The site on this acylphosphatase-like domain-containing protein, from an unclassified Bacteroidota bacterium, posed a mixed chemical problem. A helix set greasy side chains among acids and lysines, and beside it lay a largely hydrophobic stretch of strand. The binder, a nanobody, had to cover the oily parts while accommodating the charges around them. All structures and effects described here came from computational prediction and may not reflect real binding.

The target: MDMKKHLDILIHEDLRNTGFVFLLLKKARHLDLAGRVGYNSNGEVFIEVEGFSDQFELLVDYCKKNPNSGENTRIEILPGEVKNYYNFEMSVF

The starting nanobody: EVQLVESGGGVVQPGGSLRLSCVASRINFKTAIMAWYRQTPGNQRDWLATIISEKVTVYADSVKGRFTVSRDNAKNTVYLQMNSLRPEDTALYYCRDLGPQYWGQGTLVTVSS

Co-folded model of the target and the binder:
């Protein structure tokens, strides 16, 4: 049985002024994921996402194929504690 | 309880290759998100790679292009193929299931001339 997980995802690229966070917000909501997305102080995208492995696969693949970054864009994924977010929204981290 | 057993470590010359294995038990491996880390004495564990599925992998800059993570769900096993090894790759290597907080005992890789 697949268990709900919480992942912290950091996209190591300054994506301010690209509109990517807005697109990611729409994608995560379409995938029925819960969590938060925003920028850190370096303009890098930080995501807290809660859900299941098949949803994560689709979201991470979407992030890797982001047209505003090259194929060498580093995406870091860390485990986190489930916070039971009920929606997916933009936030300040 | 979850058990993760790493193997395949050893001594290798710079420029050489090793393939590490991690066999997982008592988890739903098909849905597990697996990762590799390494640690040198006195330092925190460094993330190396995560495999979400057979198709979706991400890597740290330090190993991208040299290391490849893969999985065999029928064998409950995740692999780390390490090529073009350097002395700074010398470390204790761990696998992890990114859901639960269990770590294995690790497998030692020594890269020395």
């Amino acid at each position: 049985m697949d268990m709900k997980k919480h992942l912290d995802i950091l996209i190591h690229e300054d994506l301010r002024n690209t509109g990517f966070v807005f697109l990611l917000l729409k994608k995560a909501r379409h995938l029925d994921l819960a969590g938060r997305v925003g920028y850190n102080s370096n303009g890098e995208v930080f995501i807290e996402v809660e859900g299941f492995s098949d949803q994560f696969e689709l979201l991470v693949d979407y992030c890797k194929k982001n047209p505003n970054s090259g194929e060498n864009t580093r995406i870091e994924i860390l485990p986190g504690e489930v916070k039971n977010y009920y929606n997916f929204e933009m936030s300040v981290f | 309880e979850v058990q993760l057993v790493e193997s395949g470590g050893g001594v290798v010359q710079p420029g050489g290759s090793l393939r590490l294995s991690c066999v997982a038990s008592r988890i739903n491996f098909k849905t597990a998100i697996m990762a590799w880390y390494r640690q040198t004495p006195g330092n925190q564990r460094d993330w190396l790679a995560t495999i979400i599925s057979e198709k979706v992998t991400v890597y740290a800059d330090s190993v991208k292009g040299r290391f490849t993570v893969s999985r065999d769900n029928a064998k409950n096993t995740v692999y780390l193929q390490m090529n073009s090894l350097r002395p700074e790759d010398t470390a204790l290597y761990y696998c992890r299931d990114l859901g639960p907080q269990y770590w294995g005992q690790g497998t030692l890789v020594t890269v020395s001339s």

Residues are numbered sequentially along each chain, not by an antibody scheme. Each swap was made on the best nanobody so far, the working design.

## Round 1: V56T

The binder's V56, in CDR2, rested against E57 and V60 on the target helix. The V56T variant's affinity was estimated to be lower than that of the starting design, and the swap was dropped. No reliable pose emerged. Threonine has nearly valine's shape, so the likely problem was a hydroxyl in a spot suited to a methyl group.

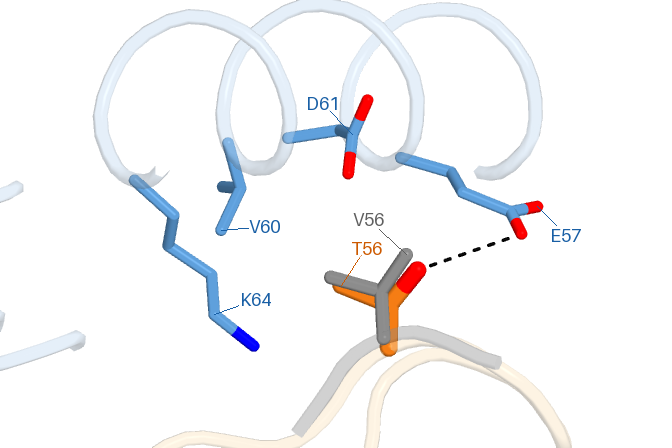
V56T near target E57, V60, D61 and K64, with the old side chain in gray, the new one in orange and target residues in blue. The close-ups each come from a single predicted structure, whose polar contacts are dashed; the text goes by what most predictions agree on, which may be fewer bonds.

## Round 2: I33T

In CDR1, I33 leaned on the target's F56. Swapping it for threonine was predicted to be detrimental to binding, so isoleucine stayed. The variant could not be placed with confidence, but a smaller, more polar side chain would plausibly cover an aromatic ring less well.

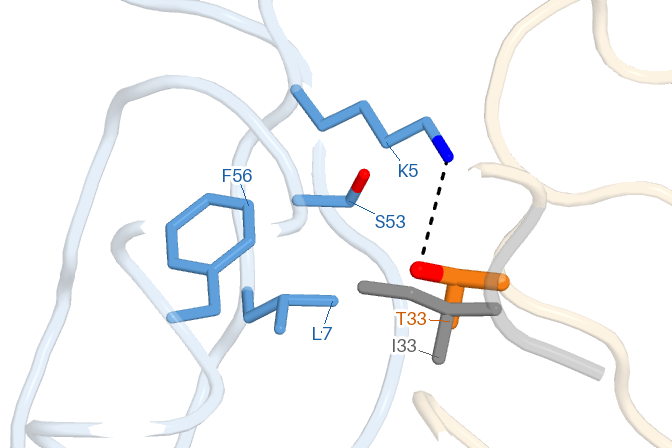
I33T with target K5, L7, S53 and F56.

## Round 3: L98Y

L98, in CDR3, touched the target's P79. With L98Y, predicted affinity increased greatly, and this became the working design.

The tyrosine lay along target I77, L78 and P79 and hydrogen-bonded to the backbone of I77. Elsewhere, the binder's W47 also bonded to that backbone and I33 reached target K5 and L7, while V56 lost touch with target E57. Tyrosine probably suited the strand because it offered both a broad ring for the side chains and a polar tip for the backbone.

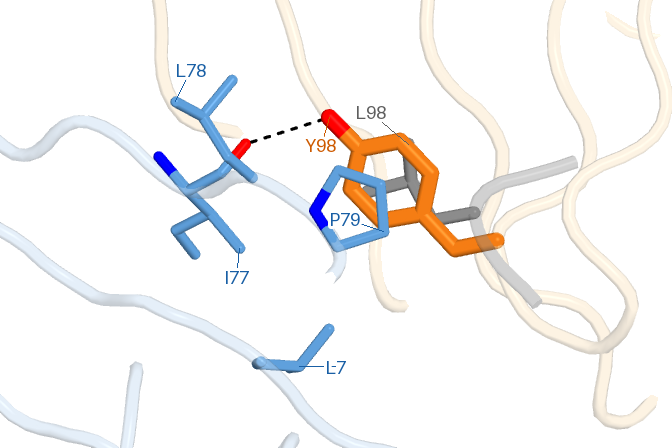
L98Y with target L7, I77, L78 and P79.

## Round 4: G99P

Next along CDR3, G99 only grazed the target's K5. The G99P variant's affinity was estimated to be far below that of the working design, and glycine was kept. There was no dependable pose to inspect. Proline may have crowded the site or forbidden a backbone shape that glycine allowed.

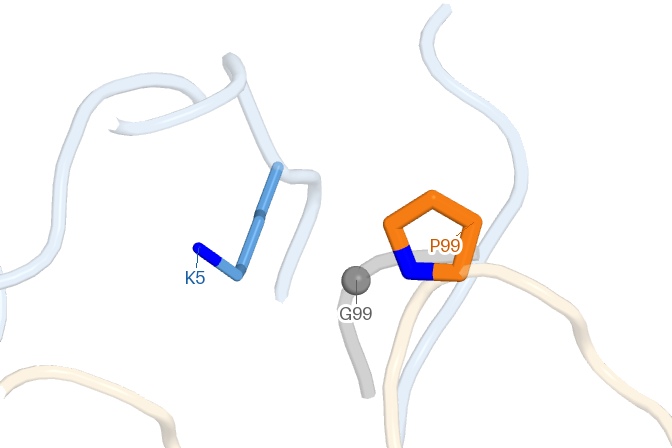
G99P, laid onto the earlier design's pose, beside target K5.

## Round 5: Y98F

Y98F removed the hydroxyl from the binder's tyrosine, which covered target I77 to P79 and bonded to the I77 backbone. The swap was predicted to be highly detrimental, so tyrosine remained.

Phenylalanine still covered those residues and added target L7, but the hydrogen bond was gone. So were W47's bond to the same backbone and the contacts of binder I52 with I77 and binder Q101 with P79. Since leucine had also fared much worse than tyrosine, the hydroxyl seemed to be what secured this part of the interface.

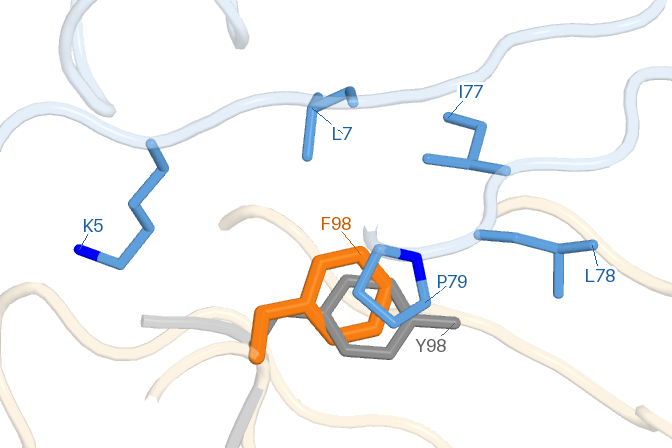
Y98F with target K5, L7, I77, L78 and P79.

## Round 6: S53L

The binder's S53, in CDR2, touched and hydrogen-bonded to the target's E57. With leucine there, computed affinity roughly matched that of the working design, which stayed unchanged.

Leucine traded the bond for packing against target S53, D54 and E57. Binder T31 gained a backbone bond to target S53, while W47's bond and I52's contact with target I77 disappeared. The gains and losses apparently cancelled.

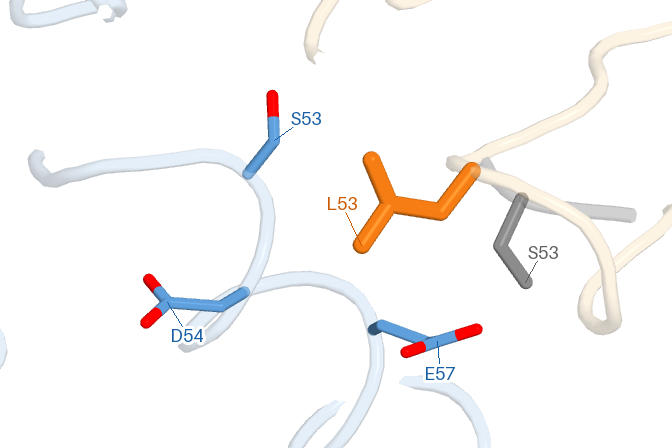
Binder S53L with target S53, D54 and E57.

## Round 7: Q101Y

Q101, in CDR3, sat against target P79 and hydrogen-bonded to the backbone of G80. The Q101Y variant was estimated to bind far more weakly and was set aside. Its position on the target was uncertain. A rigid ring may have been unable to reproduce the bond made by glutamine's slim, flexible side chain.

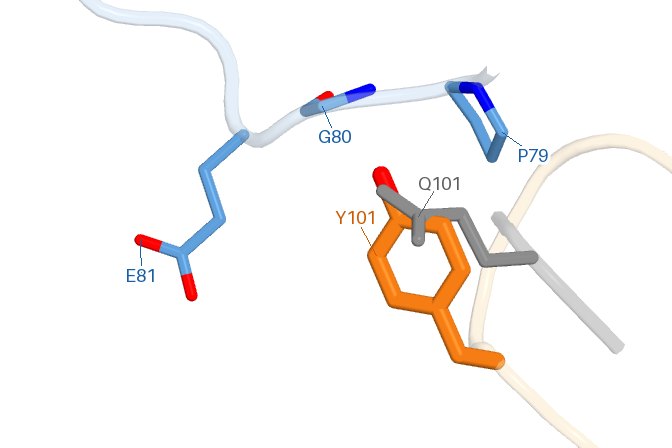
Q101Y, laid onto the earlier design's pose, with target P79, G80 and E81.

## Round 8: I33P

By now the binder's I33 touched target K5, L7 and F56. Proline in its place was predicted to harm binding severely and was not kept.

The pose shifted. Proline met target K5, L7 and P79 but not F56, and in CDR2, I52 lost its contact and S53 its hydrogen bond with target E57. Together with I33T, this suggested that the position needed isoleucine's hydrophobic reach, though proline may also have strained the backbone.

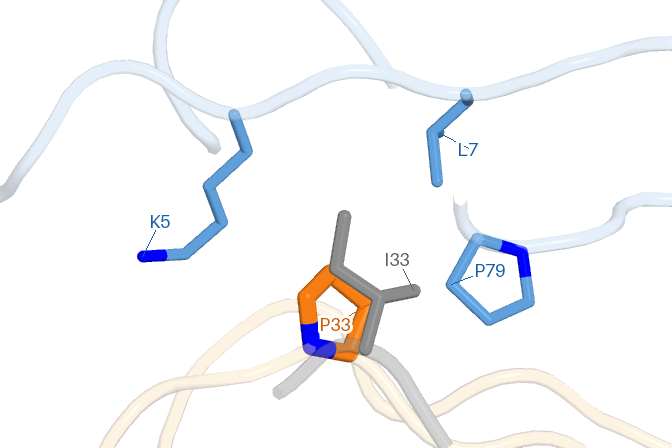
I33P with target K5, L7 and P79, the old binder laid onto the new pose.

## Round 9: R96A

R96, in CDR3, packed against the target's P79. With R96A, predicted affinity decreased, so arginine stayed. Alanine made no lasting contact, and new contacts from binder T31 to target D2 and binder V56 to target E57 did not make up for it. Arginine had no salt bridge to the target, so its length probably helped by covering the proline.

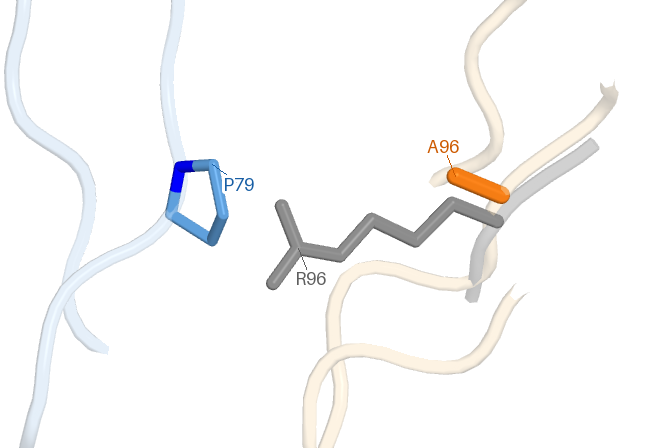
R96A beside target P79.

## Round 10: I52P

The binder's I52, in CDR2, bridged the target's helix and strand, touching F56, E57 and I77. The I52P variant's affinity was estimated to be much lower, and the swap was discarded. No trustworthy pose was found. Proline could have both shortened that hydrophobic bridge and distorted the loop.

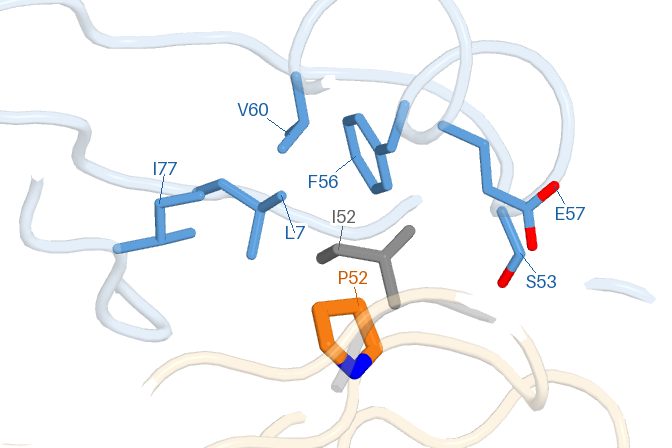
I52P with target L7, S53, F56, E57, V60 and I77.

## Round 11: G99L

G99L put a large side chain on the CDR3 glycine that brushed target K5. It was predicted to be strongly detrimental, and glycine again stayed. The complex could not be modelled confidently. With leucine and proline both faring badly, the position seemed to need glycine's small size or its backbone freedom.

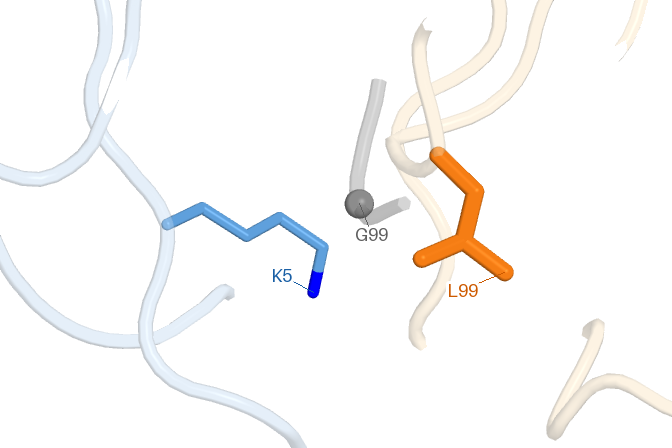
G99L, laid onto the earlier design's pose, beside target K5.

## Round 12: K55R

K55, in CDR2, had no consistent contact with the target. With K55R, predicted affinity increased, and the variant became the working design.

Arginine formed salt bridges with the target's E57 and D61, despite coming close to the positive K65. Binder V56 regained target E57, and binder V58 picked up target K64. As the swap preserved charge, the gain probably came from geometry: arginine's broad guanidinium group can engage two acids on neighboring helical turns.

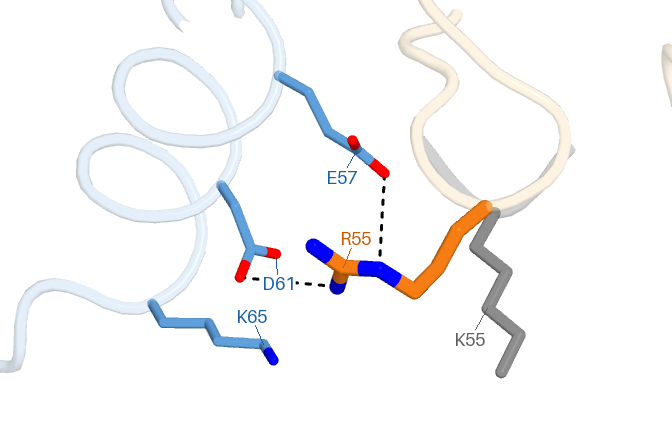
K55R with target E57, D61 and K65.

## Round 13: R55T

R55T replaced the binder's new arginine, which paired with target E57 and D61 near K65. The variant's affinity was estimated to be far lower, so arginine was retained. No convincing pose came out. Threonine, short and uncharged, could not form the salt bridges, which likely outweighed any relief from repulsion by K65.

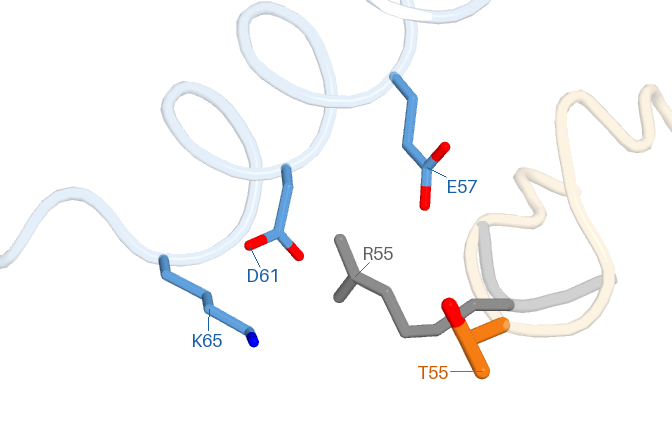
R55T with target E57, D61 and K65.

## Round 14: T31V

In CDR1, T31 touched target D2 and made a backbone hydrogen bond with target K5. Valine here was predicted to be very damaging to binding and was dropped. It still touched D2, but the backbone bond moved to target S53, and binder V58 lost target K64. These modest changes did not readily explain so large a drop.

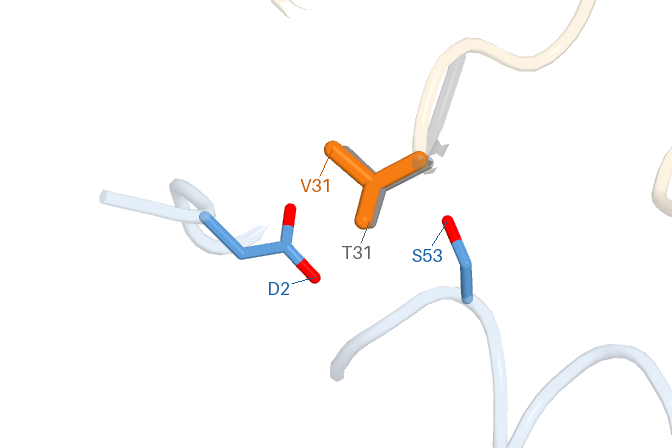
T31V with target D2 and S53.

## Round 15: T31S

T31S took a methyl group off the same binder threonine, beside target D2 and K5. Predicted affinity decreased sharply, and the working design stood. Serine kept both contacts and even added a hydrogen bond to D2, although binder V58 again lost target K64. The contacts left the size of this loss unexplained too.

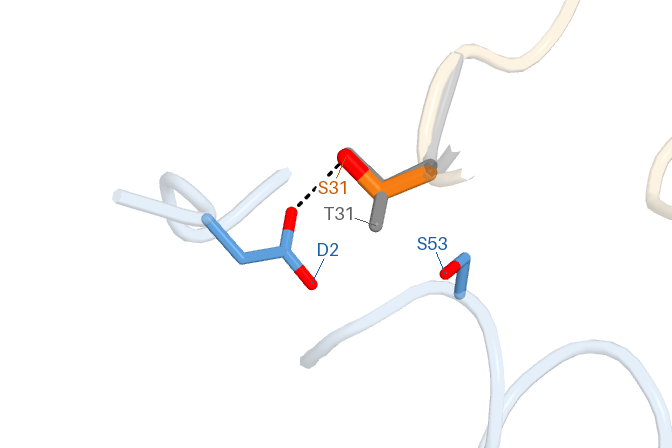
T31S with target D2 and S53.

## Round 16: T31F

T31F placed an aromatic ring at that CDR1 position, where threonine met target D2 and K5. The variant's affinity was estimated to be higher, and it became the working design.

Phenylalanine kept the D2 contact and the backbone bond to K5, and also packed against the target's M1. Neither valine nor serine had reached that methionine, so the extra reach was the likely benefit.

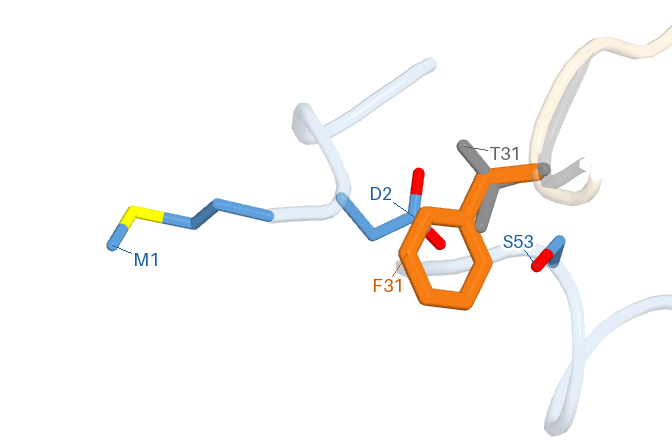
T31F with target M1, D2 and S53.

## Round 17: T50V

The binder's T50, in CDR2, touched target I77 and hydrogen-bonded to its backbone. T50V was predicted to be about neutral for binding and was not adopted. Valine kept the packing without the bond, while binder Y98 gained target L7 and binder I52 lost I77. This hydroxyl appeared more dispensable than that of Y98.

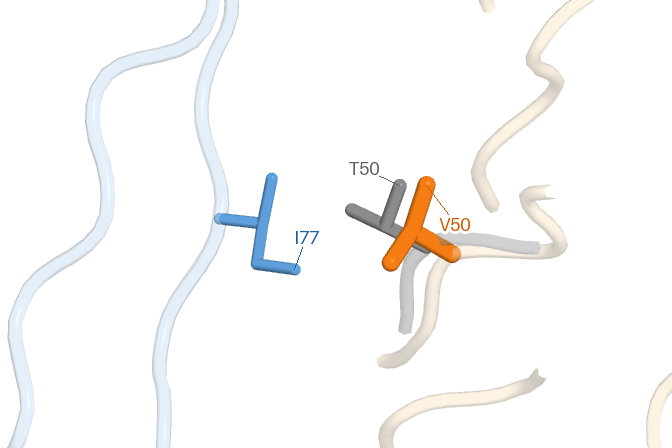
T50V beside target I77.

## What the target wants

The best design carried L98Y, K55R and T31F. It had a confidently modelled interface and was predicted to bind far better than the starting nanobody.

Its sequence: EVQLVESGGGVVQPGGSLRLSCVASRINFKFAIMAWYRQTPGNQRDWLATIISERVTVYADSVKGRFTVSRDNAKNTVYLQMNSLRPEDTALYYCRDYGPQYWGQGTLVTVSS

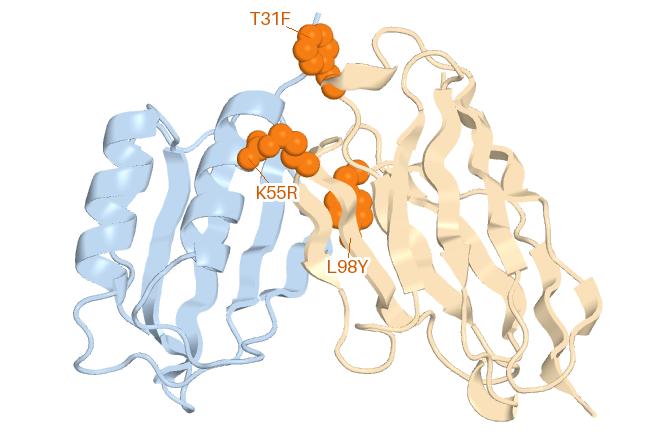
The final complex, with the target in pale blue, the binder in pale orange and side chains that differ from the start as orange spheres.

Along the target's I77 to G80, the predictions favor packing combined with hydrogen bonds to the backbone. That means tyrosine at binder position 98, hydroxyl included, supported by R96 against P79 and Q101 bonding to G80. Framework W47 also lies along this strand, though it was never varied.

Over the target's F56 and V60, they favor hydrophobic side chains at binder positions 33, 52 and 56. For the helix's acidic pair, E57 and D61, they favor arginine at binder 55, and for the target's N-terminus, phenylalanine at binder 31, which reaches M1. Binder positions 50 and 53 look more forgiving, each having accepted a hydrophobic replacement.

The predictions argue against threonine at binder 33, 55 or 56, proline at 33 or 52, valine or serine at 31, alanine at 96 and tyrosine at 101. They also favor leaving G99 as glycine, even though it hardly meets the target.